# Side-chain edits in a minibinder directed at a bacterial MOSC domain

The target was a bacterial MOSC domain-containing protein, possibly a single domain of a longer chain. Its site was an arginine-rich surface formed largely by loops, and the starting design was a 76-residue minibinder. Every statement about binding here rests on computed structures and outcomes, not on experiment.

Target sequence: MTGTIEALWIKRAHRGVMDPVDSCALVAGKGIDGDANFGRSRRQVTVIEKEVFDRIRTRLPDAEPYMRRANVMVSGIRLKETRDHVLTLGGVRIRLHGETRPCERMDAQVPGLTQALDPDWSGGVYGVVLDDGEANVGDTARLEAPEAG

Starting binder sequence: NPSYQGEVPPGMTPQEYYGERLHALLRELKRLKADPRSTKAQRDEVLREIDYAMERLEHAEGNVAPIDAEVFRIEQ

Here is the predicted structure of the unmutated complex.
């Protein structure tokens, strides 16, 4: 499954602003350089789908992707049930470990947003960085199922 | 109580609630990993609950790093 990196953000501090960027450095086993989750064991990078937000906005027009506070938005990639899949962002592999479920704080921004993001892994996914490299807005995103066995 | 601040019972902090839940979920994950009859679907459901509870603990400013590391070790 092949798609595109539509946006990148760096979470500069735990409760800080999501900093929109055109590129980010990925460090194997650590995550995104400058991100608050750098050095986590399982949750180094978070990823959301553009199409999820396109659909949600038909009912919740004030919903914006940055409100999810994810690192990467992709298009053309479906993230539902992608545990153990490998997402390649440009040339950098990310092993996906699980969904990032929304919390009730999302409703404070847009009423109904928490419920809208809850089904089908719509809140996005998280994973760990396998390669050193750079991801850029406009790069190819590729999703591959885990190998059998 | 649907009007009570989510699922945390009265008399518990979110840190206490999700910390206790995570310890129980880690024990369950270890049990499933050691059981040759367990299925990927069973293990994935436990991991899904762990992911959720860790996110809630982090929002409550609890320390998730040791739990994150322990999940990683169990999955090895």
């Amino acid at each position: 499954m092949t798609g595109t990196i539509e946006a990148l953000w760096i979470k500069r501090a735990h409760r800080g602003v999501m900093d929109p960027v055109d590129s980010c450095a990925l460090v194997a086993g650590k995550g995104i350089d400058g991100d608050a989750n750098f050095g986590r064991s399982r949750r180094q990078v978070t990823v959301i789908e553009k199409e999820v937000f396109d659909r949600i906005r038909t009912r919740l027009p004030d919903a914006e992707p940055y409100m999810r506070r994810a690192n990467v938005m992709v298009s053309g990639i479906r993230l539902k049930e992608t545990r153990d899949h490998v997402l390649t962002l440009g040339g950098v592999r990310i092993r996906l470990h699980g969904e990032t479920r929304p919390c009730e704080r999302m409703d404070a921004q847009v009423p109904g947003l928490t419920q809208a993001l809850d089904p089908d892994w719509s809140g996005g996914v998280y994973g760990v960085v396998l390669d050193d490299g750079e991801a850029n807005v406009g790069d190819t995103a590729r999703l591959e199922a885990p190998e059998a066995g | 109580n649907p009007s009570y601040q989510g699922e945390v019972p009265p008399g518990m902090t979110p840190q206490e609630y999700y910390g206790e839940r995570l310890h129980a979920l880690l024990r369950e994950l270890k049990r499933l990993k050691a059981d040759p009859r367990s299925t990927k679907a069973q293990r994935d459901e436990v991991l899904r609950e762990i992911d959720y509870a860790m996110e809630r603990l982090e929002h409550a400013e609890g320390n998730v790093a040791p739990i994150d590391a322990e999940v990683f070790r169990i999955e090895q």

In the starting model, the binder presented helices 2 and 3 to the site. On helix 2, D51 formed salt bridges with target R42 and R83, E55 with target R43, and E58 with target R40. On helix 3, D68 and E75 paired with target R40 and R42, respectively. Each mutant was made from, and compared with, the current lead, initially this starting design.

## E49D

Carrying E49D, the binder was predicted to attach about as firmly as before. Neither glutamate nor the shorter aspartate made a lasting target contact from this helix 2 position, which probably explains the tolerance. The starting design remained the current lead.

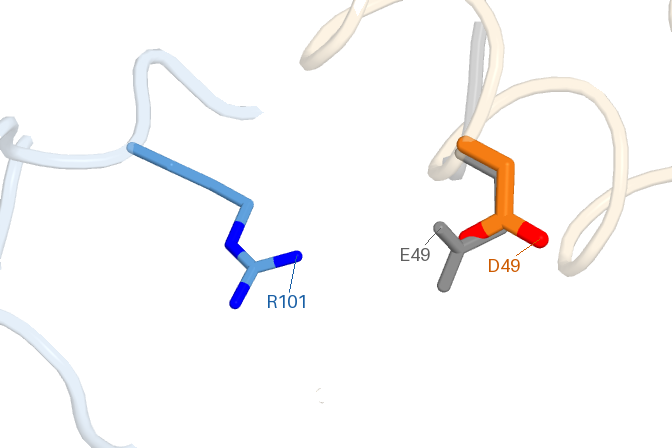
E49D is shown with target R101, with the old side chain in gray, the new one in orange and the target residue in blue. In every panel, a dashed line is a polar contact in that particular model; the text follows the consensus of the predictions, so the two can differ.

## D44S, L47F and D68Y

Bearing D44S, L47F and D68Y, the mutant was predicted to bind less strongly, and it was set aside. It could not be placed reliably on the target. The edits removed the charges that had paired D44 (helix 2) with target R83 and D68 (helix 3) with target R40, a plausible cost, although no single edit could be blamed.

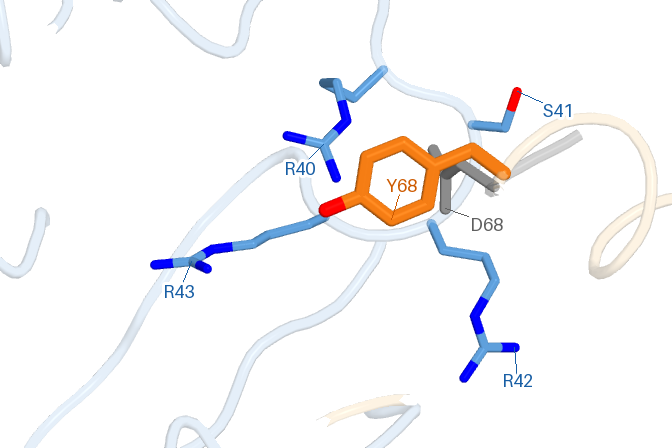
D68Y is shown with target R40, S41, R42 and R43, the mutant overlaid on the earlier pose.

## D51I, Y52D and F72K

The computed effect of D51I, Y52D and F72K was a looser hold, with no dependable binding geometry, and the edits were dropped. Isoleucine could not reproduce the salt bridges of D51 or its hydrogen bond to target Y126. The rings of Y52 and F72, which had rested against target R101 and S41, were also gone, so several losses may have contributed.

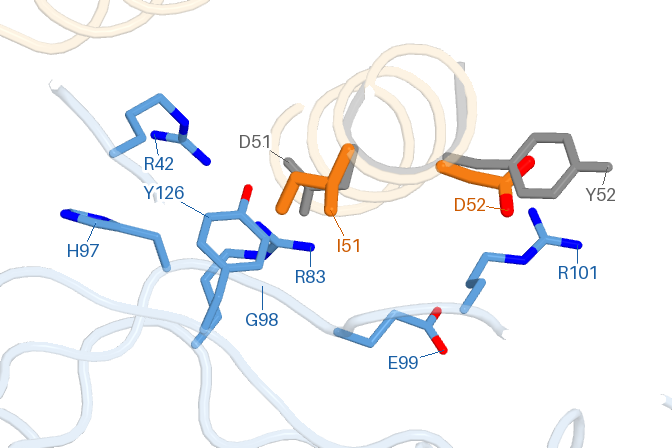
D51I and Y52D are overlaid on the earlier pose, near target R42, R83, R101 and Y126.

## P66R

With P66R, binding was expected to be comparable, and the current lead stood. Neither residue engaged the target steadily from this helix 3 position, suggesting that the added positive charge lay too far from the target's arginines to matter.

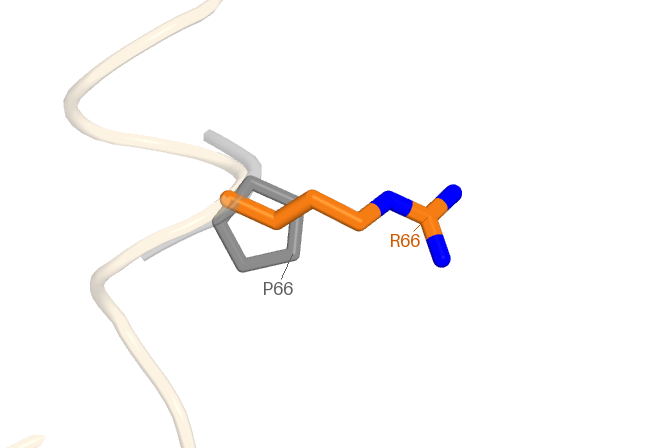
P66R is shown with no target residue near enough to be drawn.

## L47D

The L47D mutant was predicted to be a roughly equivalent binder and was not retained. Leucine on helix 2 had only grazed target R42 and R83, whereas aspartate formed salt bridges with both. Binder R48, however, lost its bridge to target E99. Such losses, or the cost of stripping water from a carboxylate, may have offset the gain.

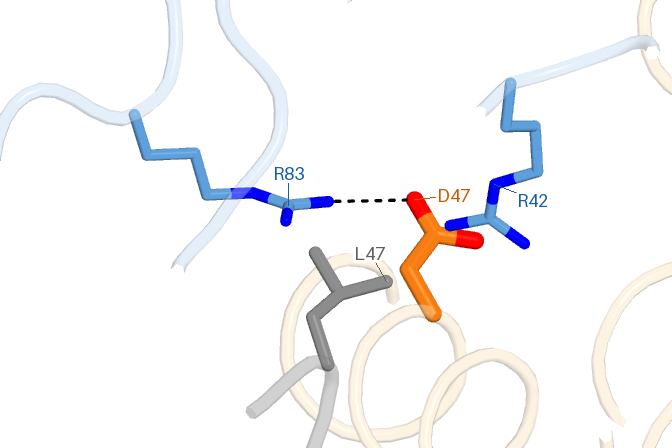
L47D is shown with target R42 and R83.

## D44E, L47Q and M54E

Carrying D44E, L47Q and M54E on helix 2, the binder was predicted to attach less firmly, and the edits were discarded. D44 had paired with target R83, while L47 and M54 had made little or no contact. No reliable pose emerged to explain the decline, but extra negative charge appeared insufficient even at this basic site.

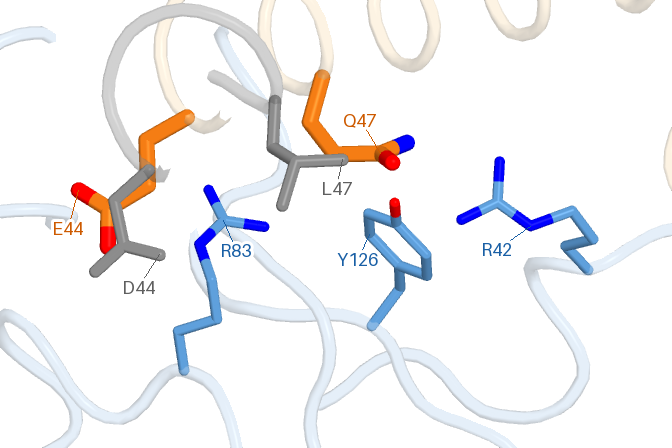
D44E and L47Q are shown with target R42, R83 and Y126.

## R56Q, V64P and D68E

Bearing R56Q, V64P and D68E, the mutant bound with essentially unchanged predicted strength, leaving the current lead in place. Q56 gave up arginine's contacts with target C103 and E104, and P64, like valine, only brushed target R40. E68 preserved the salt bridge to target R40 and packed along that loop. The edits may have been individually neutral or mutually compensating.

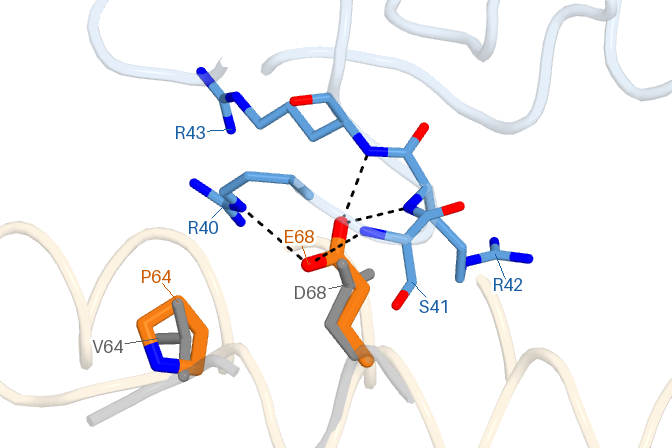
D68E and V64P are shown with target R40, S41, R42 and R43.

## F72L

The F72L edit left the modelled hold neither clearly tighter nor looser, and it was not kept. Phenylalanine on helix 3 had lain against target S41, and leucine lay against target R42 instead. An aromatic ring therefore seemed dispensable here.

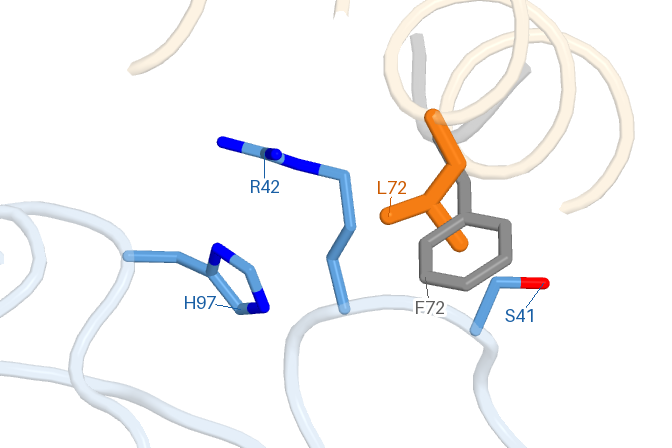
F72L is shown with target S41, R42 and H97.

## M54V, E58K and A69R

With M54V, E58K and A69R, binding was expected to be poorer, and the mutant was rejected. Its position on the target was uncertain. E58K reversed a charge that had paired with target R40, and A69R added another cation near target S41. Repulsion was a reasonable explanation, though it could not be separated from any effect of M54V.

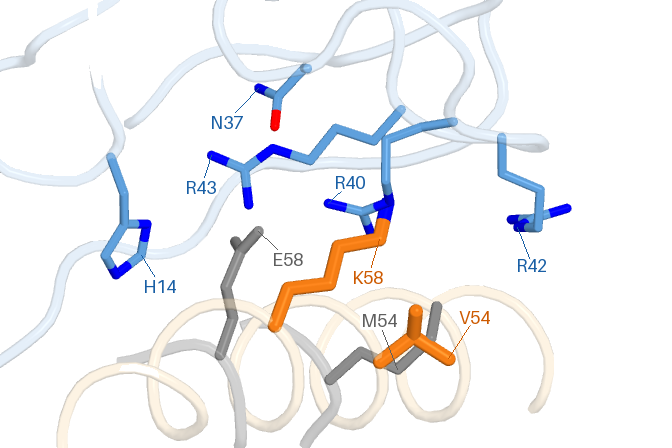
E58K and M54V are overlaid on the earlier pose, near target H14, N37, R40, R42 and R43.

## M54Y

The M54Y mutant was predicted to be a greatly improved binder and became the current lead. Methionine had made no persistent contact from helix 2, whereas tyrosine packed against target R43 and hydrogen-bonded to target R40 and R43. A flat ring with a polar tip probably suited these arginines by offering both a surface and a hydrogen-bond partner. Nearby, binder D51 exchanged its bridges to target R42 and R83 for one to target R43.

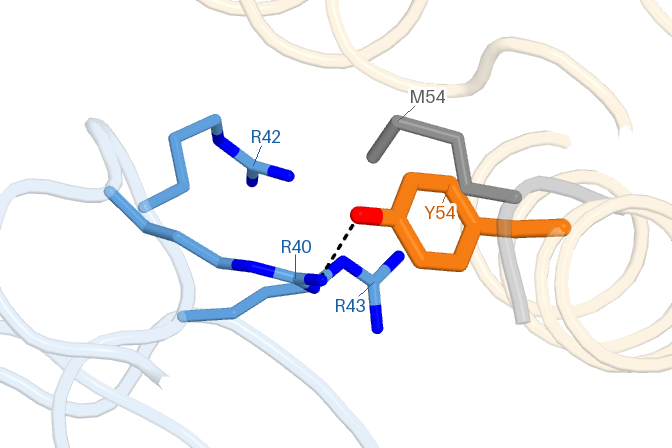
M54Y is shown with target R40, R42 and R43.

## E58D

Carrying E58D, the binder was predicted to attach more firmly, and this edit joined M54Y in the current lead. Glutamate had paired with target R40. In a shifted pose, aspartate bridged target K11 and R43 and hydrogen-bonded to target N37, while its backbone bonded to target H14. Binder D51 also regained its bridge to target R83. The shorter acid may have let helix 2 settle more favorably into the site.

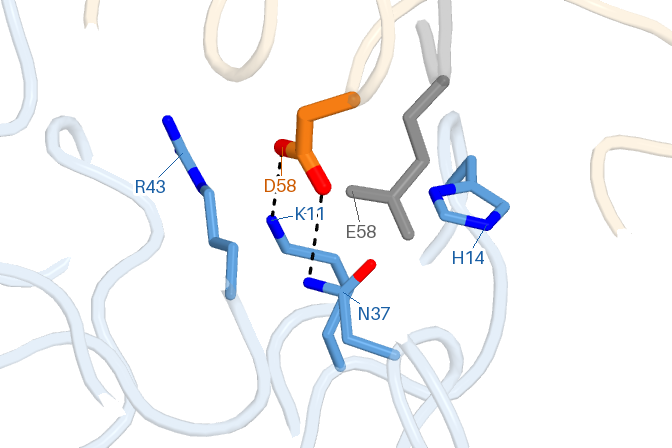
E58D is shown with target K11, H14, N37 and R43, the old binder overlaid on the new pose.

## I50V, D51E and E61N

The computed effect of I50V, D51E and E61N was a much looser hold, without a trustworthy pose, and none was carried forward. D51 had fitted against target G98, E99, R101 and Y126, where a longer acid might not be accommodated. E61N also removed the charge that paired a binder loop with target R15, while I50 had made only marginal contact. Their separate contributions remained unresolved.

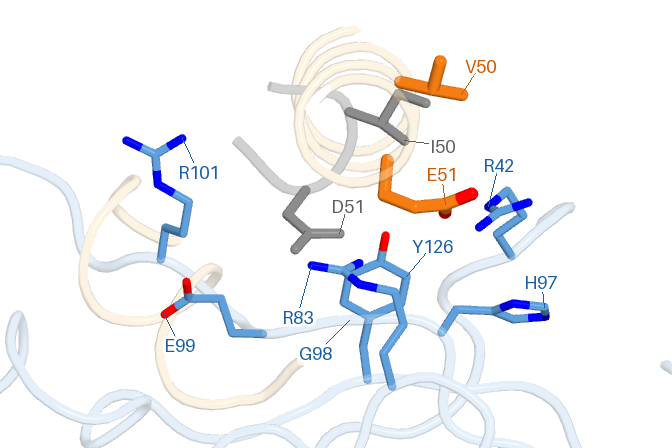
D51E and I50V are overlaid on the earlier pose, near target R83, G98, E99, R101 and Y126.

## D68N

With D68N, binding was expected to be far poorer, so aspartate was retained. Asparagine, similar in size but neutral, still hydrogen-bonded to target S41 and reached the backbone of target G39, but the salt bridge to target R40 disappeared and the binder moved. Hydrogen bonds apparently could not replace the charge at this helix 3 position.

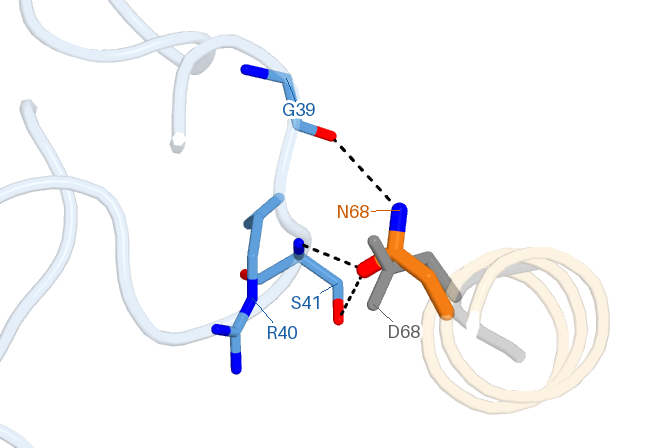
D68N is shown with target G39, R40 and S41.

## R48E

The R48E mutant was predicted to be a severely impaired binder and was discarded. R48 had hydrogen-bonded to target R101 through its own backbone on helix 2. Glutamate instead formed a salt bridge with target R83, while the pose shifted and binder D51 lost its bridge to that arginine. The new pair may have come at the expense of a better overall arrangement.

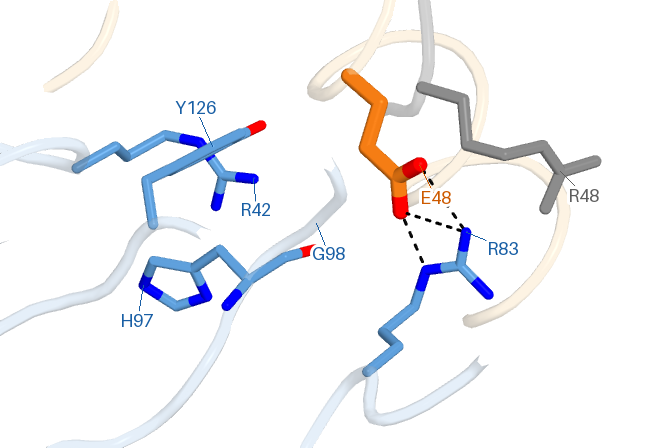
R48E is shown with target R42, R83, H97, G98 and Y126, the old binder overlaid on the new pose.

## D58T

Carrying D58T, the binder was predicted to attach much less firmly, and the current lead was unchanged. Threonine merely skimmed target R40 and R43, forfeiting aspartate's bridges to target K11 and R43 and its hydrogen bond to target N37. Binder Y54 also ceased to pack against target R43, suggesting that the carboxylate had supported neighboring contacts too.

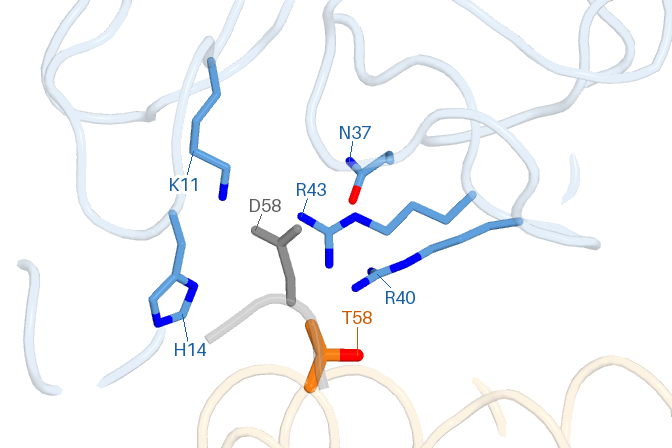
D58T is shown with target K11, H14, N37, R40 and R43.

## Q5D, H59Y and V64L

Bearing Q5D, H59Y and V64L, the mutant was predicted to bind more strongly, and all three edits entered the current lead. On helix 2, Y59 lost histidine's hydrogen bond to target R105 but kept the packing, added contact with target C103, and bonded through its backbone to target R15. On helix 3, L64 reached target H14 as well as R40, whereas D5, in a loop, scarcely met target E104. Broader packing was the likely benefit, but this mutant alone could not apportion it.

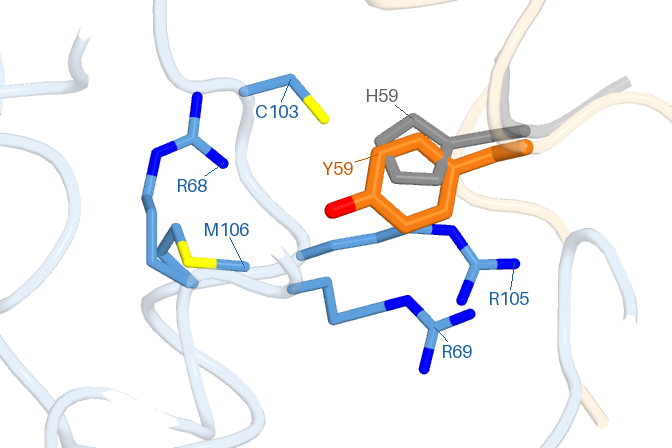
H59Y is shown with target R68, R69, C103, R105 and M106.

## Y4F, Y54R and V71D

Together, Y4F, Y54R and V71D greatly loosened the predicted hold and were rejected. No convincing complex was obtained. Y54 had nestled among target S41, R42, R43 and Y126, where another arginine would probably be repelled. Changes to the packing of Y4 against target E104, or V71 against target S41, could also have contributed.

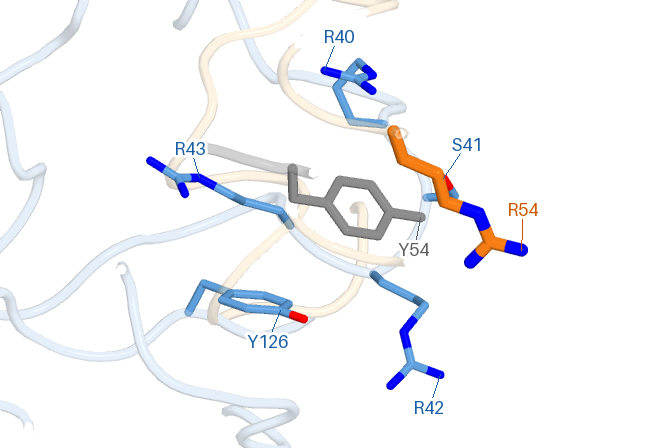
Y54R is overlaid on the earlier pose, near target R40, S41, R42, R43 and Y126.

## Y59H

With Y59H, binding was expected to be far poorer, and tyrosine stayed. The binder could no longer be positioned with confidence. Because D5 and L64 remained, this reversion isolated position 59 and suggested that the larger ring's packing against target C103 and R105 mattered. Histidine had been compatible with earlier leads, so the penalty may have depended on the accompanying edits.

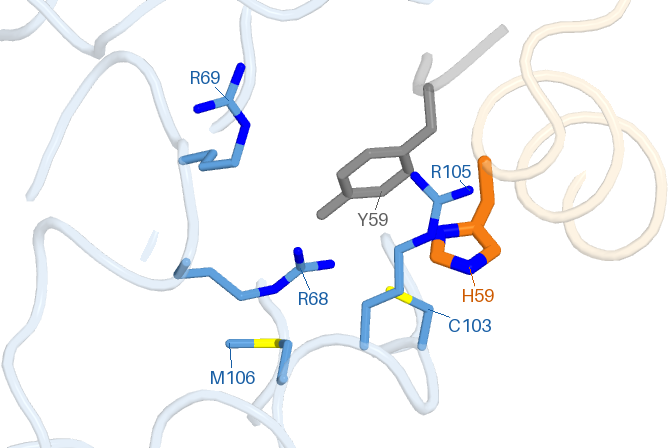
Y59H is shown with target R68, R69, C103, R105 and M106.

## R48Q

The R48Q mutant was predicted to be a much weaker binder and was not adopted. Glutamine only grazed target R83, the backbone bond to target R101 was lost, and in the altered pose binder D51 lost contacts with target G98 and E99. As both neutral and acidic replacements fared badly, arginine may have helped set the pose, although its backbone contact did not explain why.

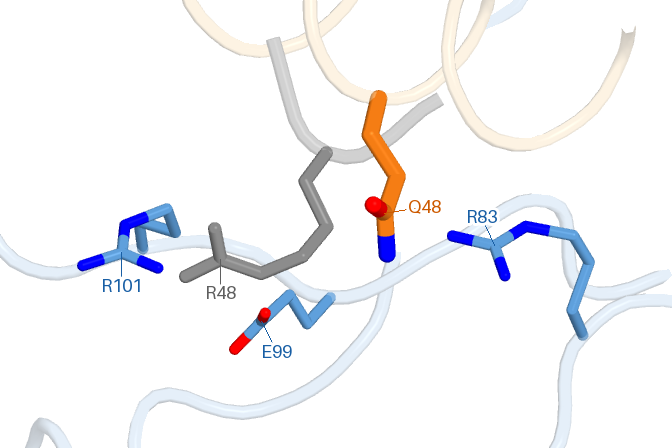
R48Q is shown with target R83, E99 and R101.

## The final design and the target's preferences

The best design combined Q5D, M54Y, E58D, H59Y and V64L. Its interface was modelled with confidence, and its predicted binding was far better than that of the starting design.

Final binder sequence: NPSYDGEVPPGMTPQEYYGERLHALLRELKRLKADPRSTKAQRDEVLREIDYAYERLDYAEGNLAPIDAEVFRIEQ

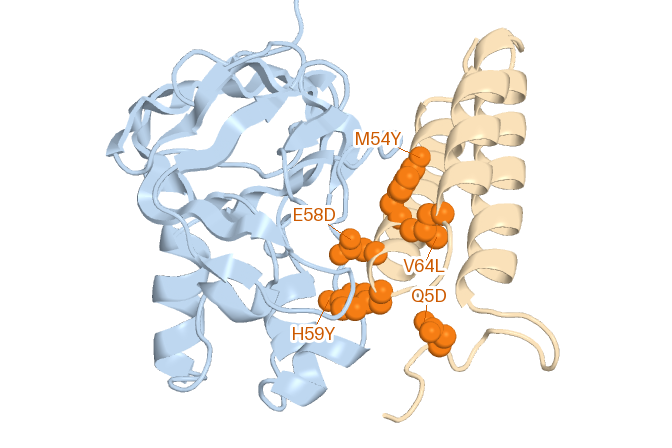
The final complex is shown with the target in pale blue, the binder in pale orange and the side chains that differ from the start as orange spheres.

The predictions favored precisely placed acids, with tyrosines packing against the target's arginines. On binder helix 2, the clearest preferences were tyrosine at 54 against target R43, a short acid at 58 between target K11 and R43, tyrosine at 59 against target C103 and R105, and arginine at 48. On helix 3, position 68 called for a negative charge facing target R40, with glutamate tolerated in one combined mutant. Binder D51 also appeared central, although it was never edited alone, and binder E55, E61 and E75 supplied further modelled salt bridges.

The predictions argued against neutralizing binder positions 58 and 68 or replacing R48 or Y59, and, less certainly, against adding cations beside the target's R40–R43 loop. The binder edits E49D, P66R and F72L made little difference in the starting design. New salt bridges were no guarantee of progress, as L47D and R48E indicated: an acid appeared to help only where its position and length suited the rest of the interface.